Minibinder mutations at the surface of an archaeal 4VR domain protein

The binder covers a mostly helical surface of the 4-vinyl reductase 4VR domain-containing protein from Candidatus Bathyarchaeota archaeon. Aromatic residues, methionines and leucines make up much of this surface, alongside a few charged side chains. The 64-residue minibinder meets it with two helices and the loop between them.

Target sequence: MESVDTGRVCFNPEGFKAFLITLQDTYKSAGSAMIFQMSQRYAEYLISELYPLEEDEYEDLLEAIDKRFRHLRNLGWGEFKVTRYDHEEGVVMVQGKIGFSSLSCGEKDDAMCLFIKGGLVGGVGSILNKDFEIHLEDCVENEDRIECLFKLKTDNLSSI

Starting binder: NDEEKEKRNELMLKEYVAMFKLLFNQTDADEETAKKFIRKAVYQFAKDFGFSDELAEAVLDALL

In silico complex, binder last:
């Protein structure tokens, strides 16, 4: 028997964040890895199966990334924008504008930050066909939301 | 102990599957394609953490 399809289950962001925190509390560093890797794999799936690049999008990969970022905004993950792409250094800078309750600035291993980092590595990495490492470079609170700056860095310079 | 560690590993994999099911339930993903992807991701996670393929398969068979 296929399980009963009761329709879509909508989760609120605070509940999702609490679930992620519970994974960290229960499994410590392995929980953090679960959050990051799950987000990374999910983003890779989204690019490969739901929002694959169209033939003409390969002519402007930055626009392809921004198009997928607009979809993430519509899903409620936050507003993201590539603010710098340095092909020679293998660097992509991404600005995120995220609701204050979704992130805690200054917490080293904030669960939601790990989820966002994994998603950026998986999504941007899939579109650019690169293995990125990611760092939170800056996190600034303003009146309405938290603005974060992520640095994605790859050593895979030869195949773009 | 070994029994406690195996139970912890099983619970971790179950939570990993549950996280994917939650996320895919928010999309228009084809169920068969999503299950295939979840299997790949879980086997990779198990490999990365040194869990046996048998444990991963048992969890996937129970939950997918």
């Amino acid at each position: 028997m296929e399980s009963v399809d009761t329709g879509r289950v909508c989760f609120n962001p605070e509940g999702f964040k609490a679930f992620l925190i519970t994974l960290q509390d229960t499994y410590k560093s392995a929980g953090s890895a679960m959050i990051f890797q799950m987000s990374q794999r999910y983003a890779e799936y989204l690019i490969s199966e739901l929002y694959p690049l169209e033939e003409d999008e390969y002519e402007d990969l930055l626009e392809a990334i921004d198009k997928r970022f607009r979809h993430l905004r519509n899903l409620g993950w936050g507003e993201f924008k590539v603010t710098r792409y340095d092909h020679e250094e293998g660097v992509v800078m991404v600005q995120g504008k995220i609701g204050f309750s979704s992130l805690s600035c200054g917490e080293k291993d904030d669960a939601m930050c790990l989820f966002i980092k994994g998603g950026l590595v998986g999504g941007v990495g899939s579109i650019l066909n690169k293995d990125f490492e990611i760092h939170l470079e800056d996190c600034v609170e303003n009146e309405d939301r938290i603005e974060c700056l992520f640095k994605l860095k790859t050593d895979n310079l030869s195949s773009i | 102990n070994d029994e406690e560690k195996e139970k912890r590993n099983e619970l971790m994999l179950k939570e990993y599957v549950a996280m994917f099911k939650l996320l895919f339930n928010q999309t228009d993903a084809d169920e068969e394609t999503a299950k295939k992807f979840i299997r790949k991701a879980v086997y990779q996670f198990a490999k990365d953490f040194g869990f046996s393929d048998e444990l991963a398969e048992a969890v996937l068979d129970a939950l997918l």

None of these binders has been made or assayed, so all structures and binding effects are predictions. Each step mutates the template, meaning the best design so far, and is compared with it.

1. D30P, in the binder's loop, is predicted to be neutral. Aspartate and proline both only graze target Y45, so the position has little contact to lose and gains none. The starting design remains the template.

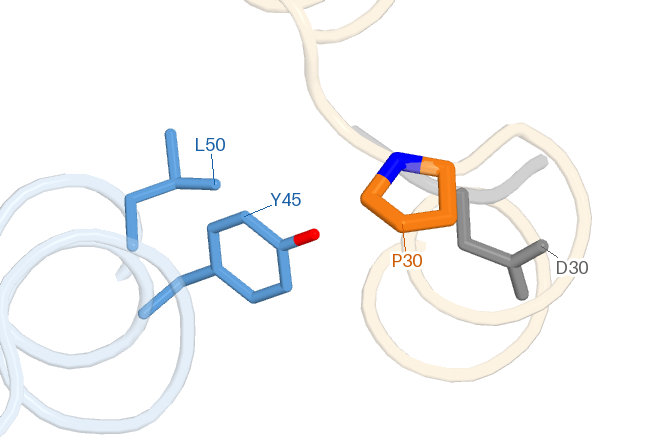
D30P beside target Y45 and L50, with the old side chain in gray, the new one in orange and target residues in blue. Only one of the repeated predictions is pictured each time, with dashes for its possible hydrogen bonds; the text counts only contacts that most of the models share.

2. T27V, in the same loop, outperforms the template in silico. Threonine rests against target L50, and valine reaches target L46 as well. Exchanging a hydroxyl for a methyl keeps the branched shape and probably suits these leucines better. Binder M19 also shifts from target L23 to F16. T27V is carried forward.

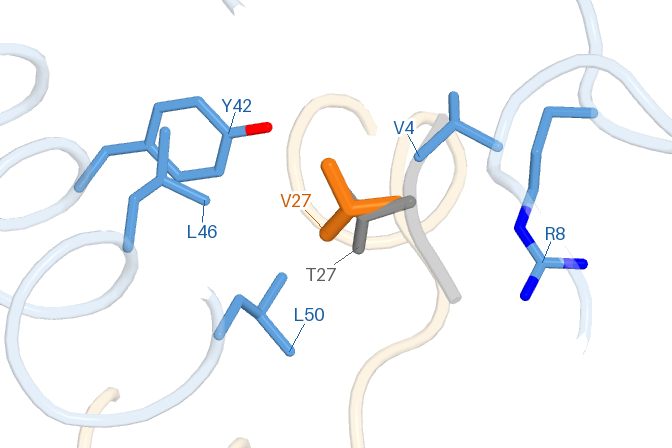
T27V with target V4, R8, Y42, L46 and L50.

3. D30I has a strongly negative predicted effect. The loop aspartate only skims target Y45, and the variant cannot be placed reliably on the target, so contacts offer no explanation. Since proline is tolerated here, the cause may be a poor fit of branched isoleucine to the loop more than the loss of charge.

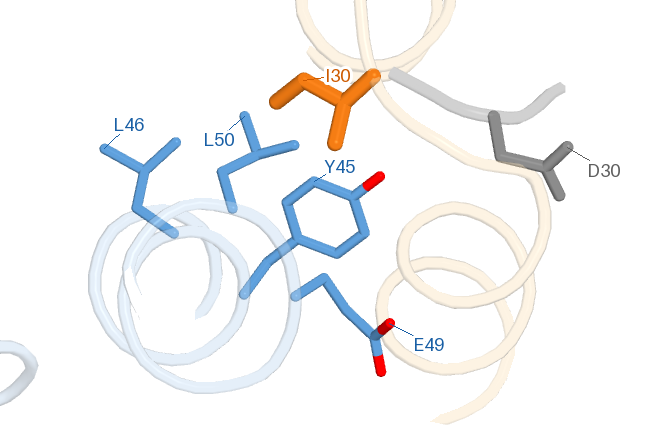
D30I laid onto the earlier design's pose, near target Y45, L46, E49 and L50.

4. M12V, in helix 1, is expected to hurt. Methionine spans target Y27, A30 and M34, whereas the shorter valine misses A30. Binder R8 also loses its contact with target Y27. This patch seems to favor a side chain with longer reach.

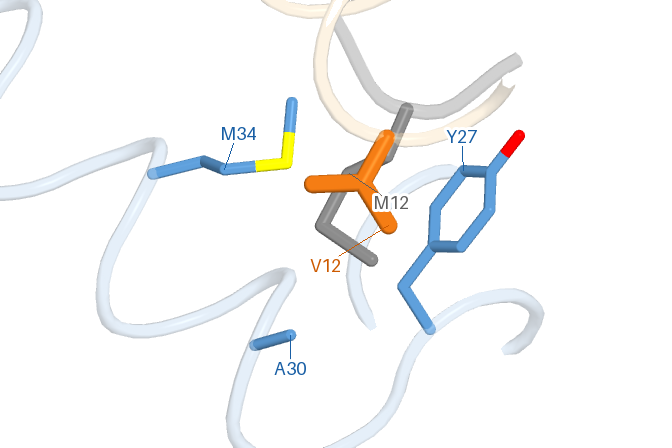
M12V with target Y27, A30 and M34.

5. T33K and A41E, both in helix 2, are together predicted to be beneficial. Simple packing contacts become salt bridges, from binder K33 to target E49 and from binder E41 to target R41. Binder Q26 gains a hydrogen bond to the backbone of target L75, while binder F20 and A29 lose contact with target R41 and Y45, respectively. Charge pairing is a plausible reason for the gain, though this step cannot divide the credit. Both mutations enter the template.

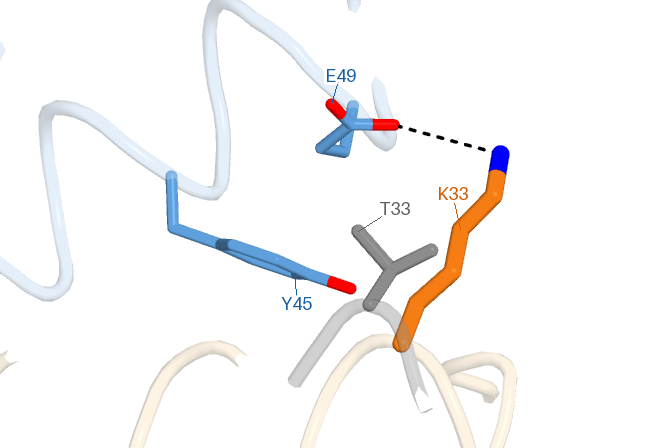
T33K with target Y45 and E49.

6. R8F, in binder helix 1, underperforms in silico. Either side chain lies against target Y27, so the contacts do not explain the decline. A charged, flexible residue may simply suit this end of the interface better.

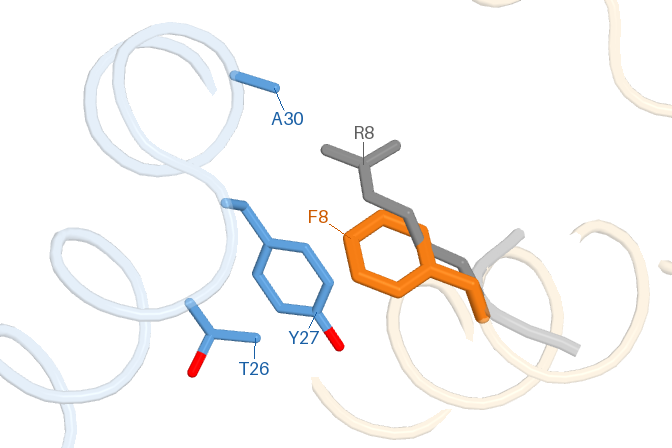
R8F with target T26, Y27 and A30.

7. L11Y, also in helix 1, makes no appreciable predicted difference and is not kept. Like leucine, tyrosine only brushes target Y27. Binder Q26 loses its packing and hydrogen bond with target L75, at no evident cost.

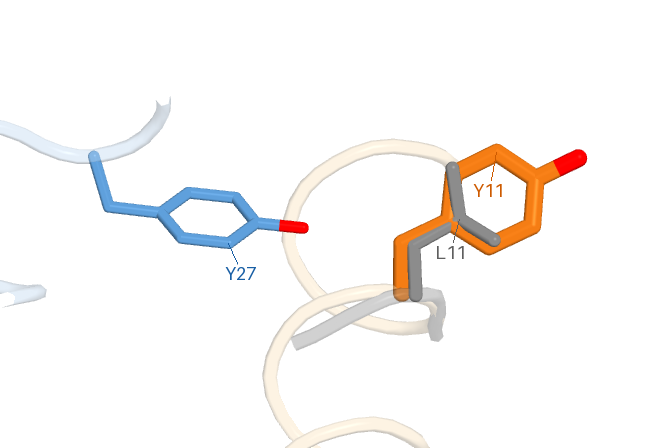
L11Y beside target Y27.

8. F24Y, late in helix 1, is predicted to be strongly deleterious. Both rings sit against target Y42 and Y45. Binder Q26 trades packing with target L75 for a hydrogen bond to target Y42, and binder F20 and A29 regain contacts, none of which accounts for so large a drop. One possibility is that the added hydroxyl is costly to bury here.

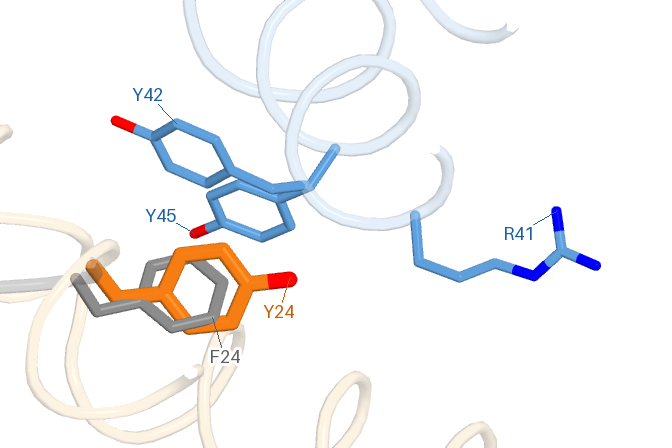
F24Y with target R41, Y42 and Y45.

9. M12D underperforms by a wide margin in silico. Aspartate keeps contact with target Y27 and hydrogen bonds to it, but gives up target M34. Packing shifts further along the binder too, with E15, L22 and L23 losing contacts as other residues gain them. Together with M12V, this suggests that the position needs nonpolar length and is especially ill suited to a short, charged residue.

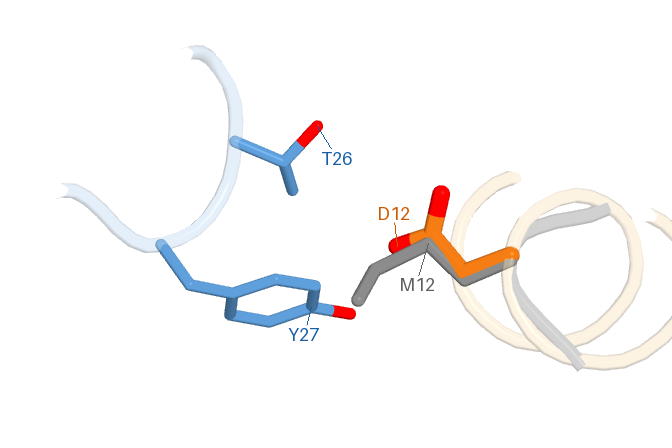
M12D near target T26 and Y27, with the old binder laid onto the new pose.

10. For F45E, in helix 2, the predicted effect is large and negative. Phenylalanine covers target M34, while glutamate makes only glancing contact with target M34 and Q37. As in the previous step, a carboxylate appears to be a poor replacement for a hydrophobic partner of this methionine.

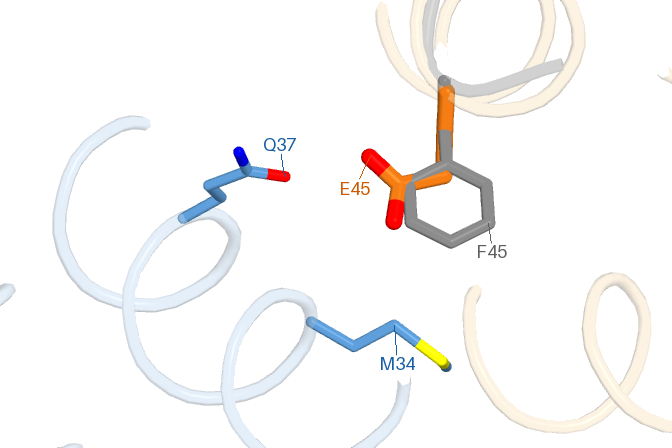
F45E with target M34 and Q37.

11. M19G, in helix 1, is expected to help. Methionine contacts target F19, L23, M34 and M38, whereas glycine scarcely reaches F19 and M38. Binder F20 regains target R41, and binder Q26 loses its hydrogen bond to target L75. The contacts do not readily explain the gain, and glycine usually destabilizes a helix. Perhaps methionine crowds the interface and its removal lets the helix settle. M19G joins the template.

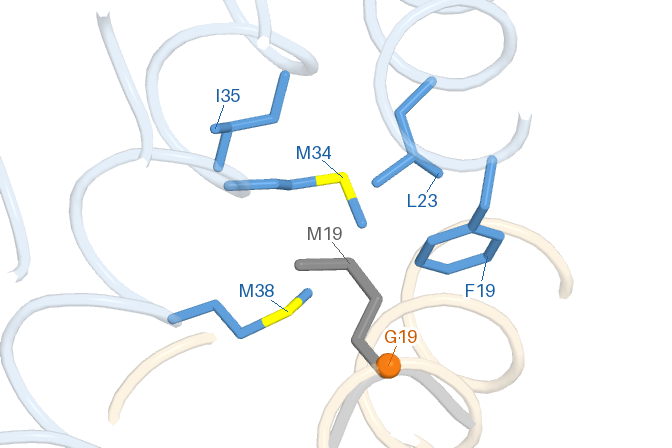
M19G with target F19, L23, M34, I35 and M38.

12. E41I is predicted to be deleterious. Isoleucine still leans on target R41 but cannot form glutamate's salt bridge. With no other contact changing, the result suggests that this charge pair contributes in its own right, and the template keeps E41.

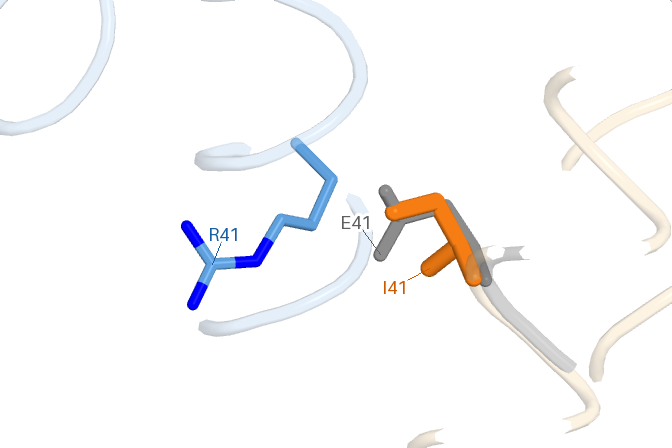
E41I beside target R41.

13. E15S, in helix 1, performs on a par with the template in silico and is not adopted. Glutamate lies against target L23, while serine only skirts target F19, L23 and Y27. Binder L22 loses target F16, but binder M12 gains contact with target A30 and a backbone hydrogen bond to target Y27. These changes may offset one another.

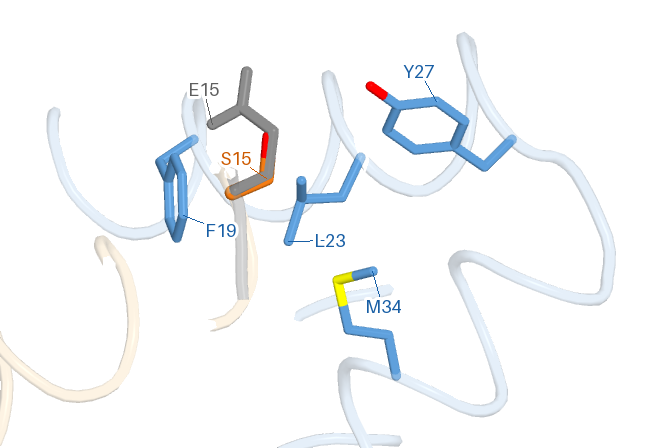
E15S with target F19, L23, Y27 and M34.

14. F24M and the loop mutation A29V have a neutral predicted effect as a pair. Methionine preserves the ring's contacts with target Y42 and Y45, and valine fits against target Y45 and L50, which alanine hardly reaches. Binder Q26 recovers its hydrogen bond to the backbone of target L75. The added contacts bring no clear advantage, so the template stands.

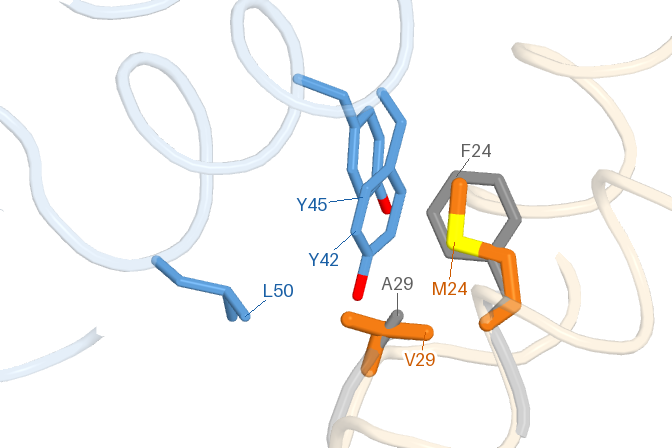
F24M and A29V with target Y42, Y45 and L50.

15. Y43I, in helix 2, is expected neither to help nor to hurt. Neither residue makes lasting contact with the target, which fits the outcome. The hydrogen bond from binder Q26 to target L75 appears again without evident benefit, and the mutation is not kept.

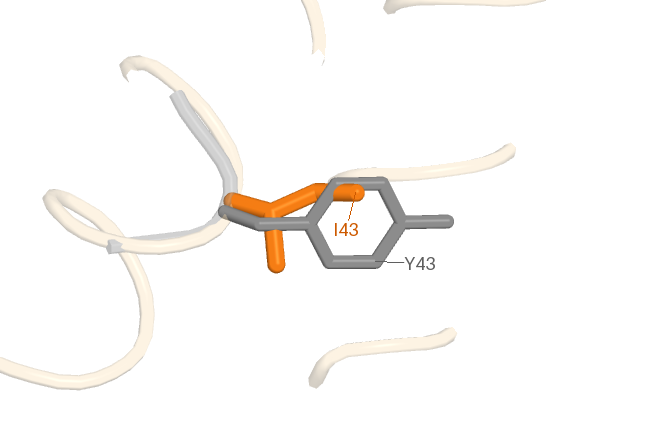
Y43I, with no target residue close enough to be drawn.

16. E15S with A18I, both in helix 1, is predicted to be neutral. Serine again loosens the contact with target L23, while isoleucine turns alanine's marginal contact with target F19 into real packing. Since E15S alone is neutral, the extra bulk at binder position 18 seems to add little. Neither mutation is retained.

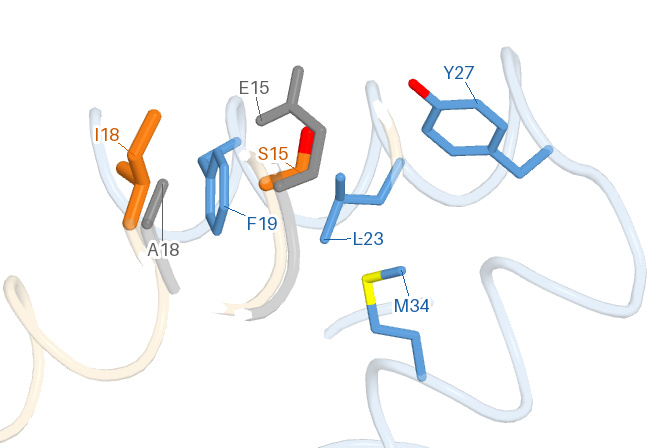
E15S and A18I with target F19, L23, Y27 and M34.

17. Combining F20L in helix 1 with A29V has a negative predicted effect. Phenylalanine bridges target M38 and R41, but leucine keeps only M38. Valine meets target L50, and binder L22 loses target F19. A29V is tolerated in step 14, making loss of the broad ring the likelier cause, although F20L is not examined alone.

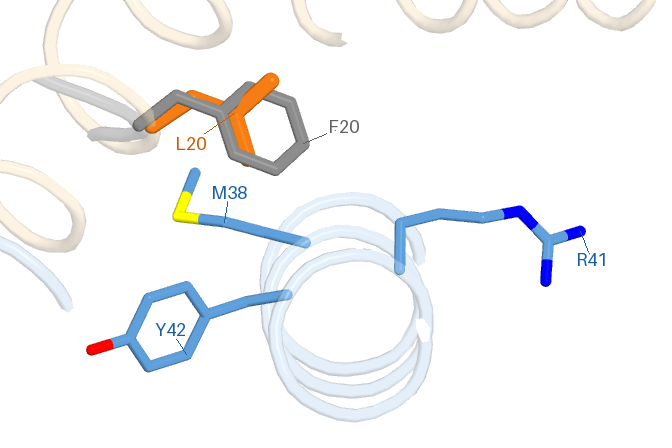
F20L with target M38, R41 and Y42.

18. E15S plus F45L roughly matches the template in silico and does not replace it. Serine behaves much as before, binder F20 loses target R41, and leucine maintains phenylalanine's contact with target M34. Set beside F45E, this suggests that binder position 45 needs hydrophobicity more than an aromatic ring.

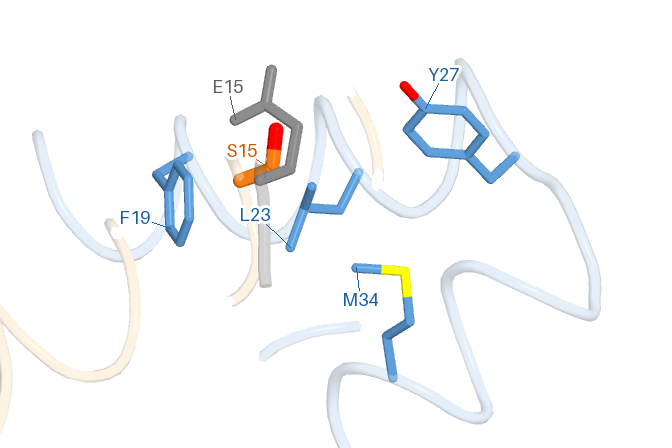
E15S shown with target F19, L23, Y27 and M34.

19. F24M alone is predicted to be neutral and is not carried forward. Methionine holds the same contacts with target Y42 and Y45, and binder Q26 hydrogen bonds to the backbone of target L75. The position apparently accepts different nonpolar shapes, which supports the idea that the hydroxyl is the liability in F24Y.

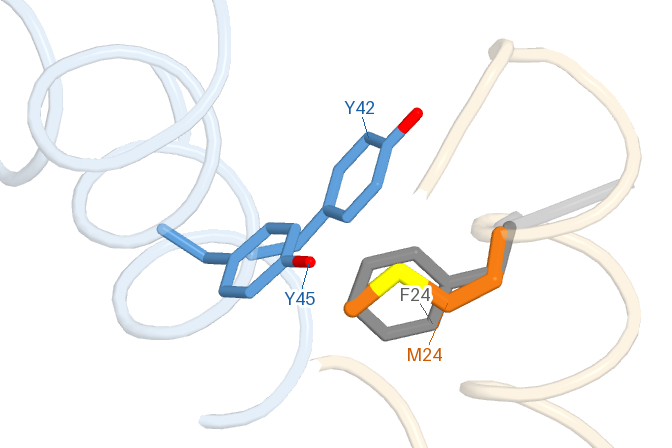
F24M with target Y42 and Y45.

The best design overall is the template from step 11, carrying M19G, T27V, T33K and A41E. It far outperforms the starting binder in silico, and its interface is predicted with confidence.

Final binder: NDEEKEKRNELMLKEYVAGFKLLFNQVDADEEKAKKFIRKEVYQFAKDFGFSDELAEAVLDALL

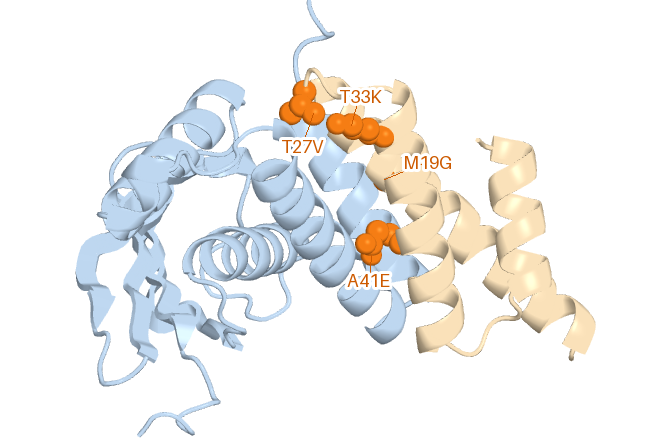
The final complex, with the target in pale blue, the binder in pale orange and side chains that differ from the start as orange spheres.

The predictions favor a hydrophobic interface supported by complementary charges. At its center, binder L23 contacts target F16, M38, Y42, W77 and F115, with binder Y16, L22 and Q26 extending the contact, though none of these binder positions is varied. Among those that are, the favored choices are a long nonpolar residue at 12, probably phenylalanine at 20, phenylalanine or methionine at 24, valine at 27, and phenylalanine or leucine at 45. Binder E41 and K33 complement target R41 and E49, with more direct support for the glutamate. Glycine is favored over methionine at binder position 19, and added bulk at 11, 18 or 29 shows no benefit.

The predictions argue most strongly against acidic residues at binder positions 12 and 45, which face target M34, and against tyrosine at 24 and isoleucine at 30. They also disfavor valine at 12, phenylalanine at 8, and giving up the salt bridge to target R41.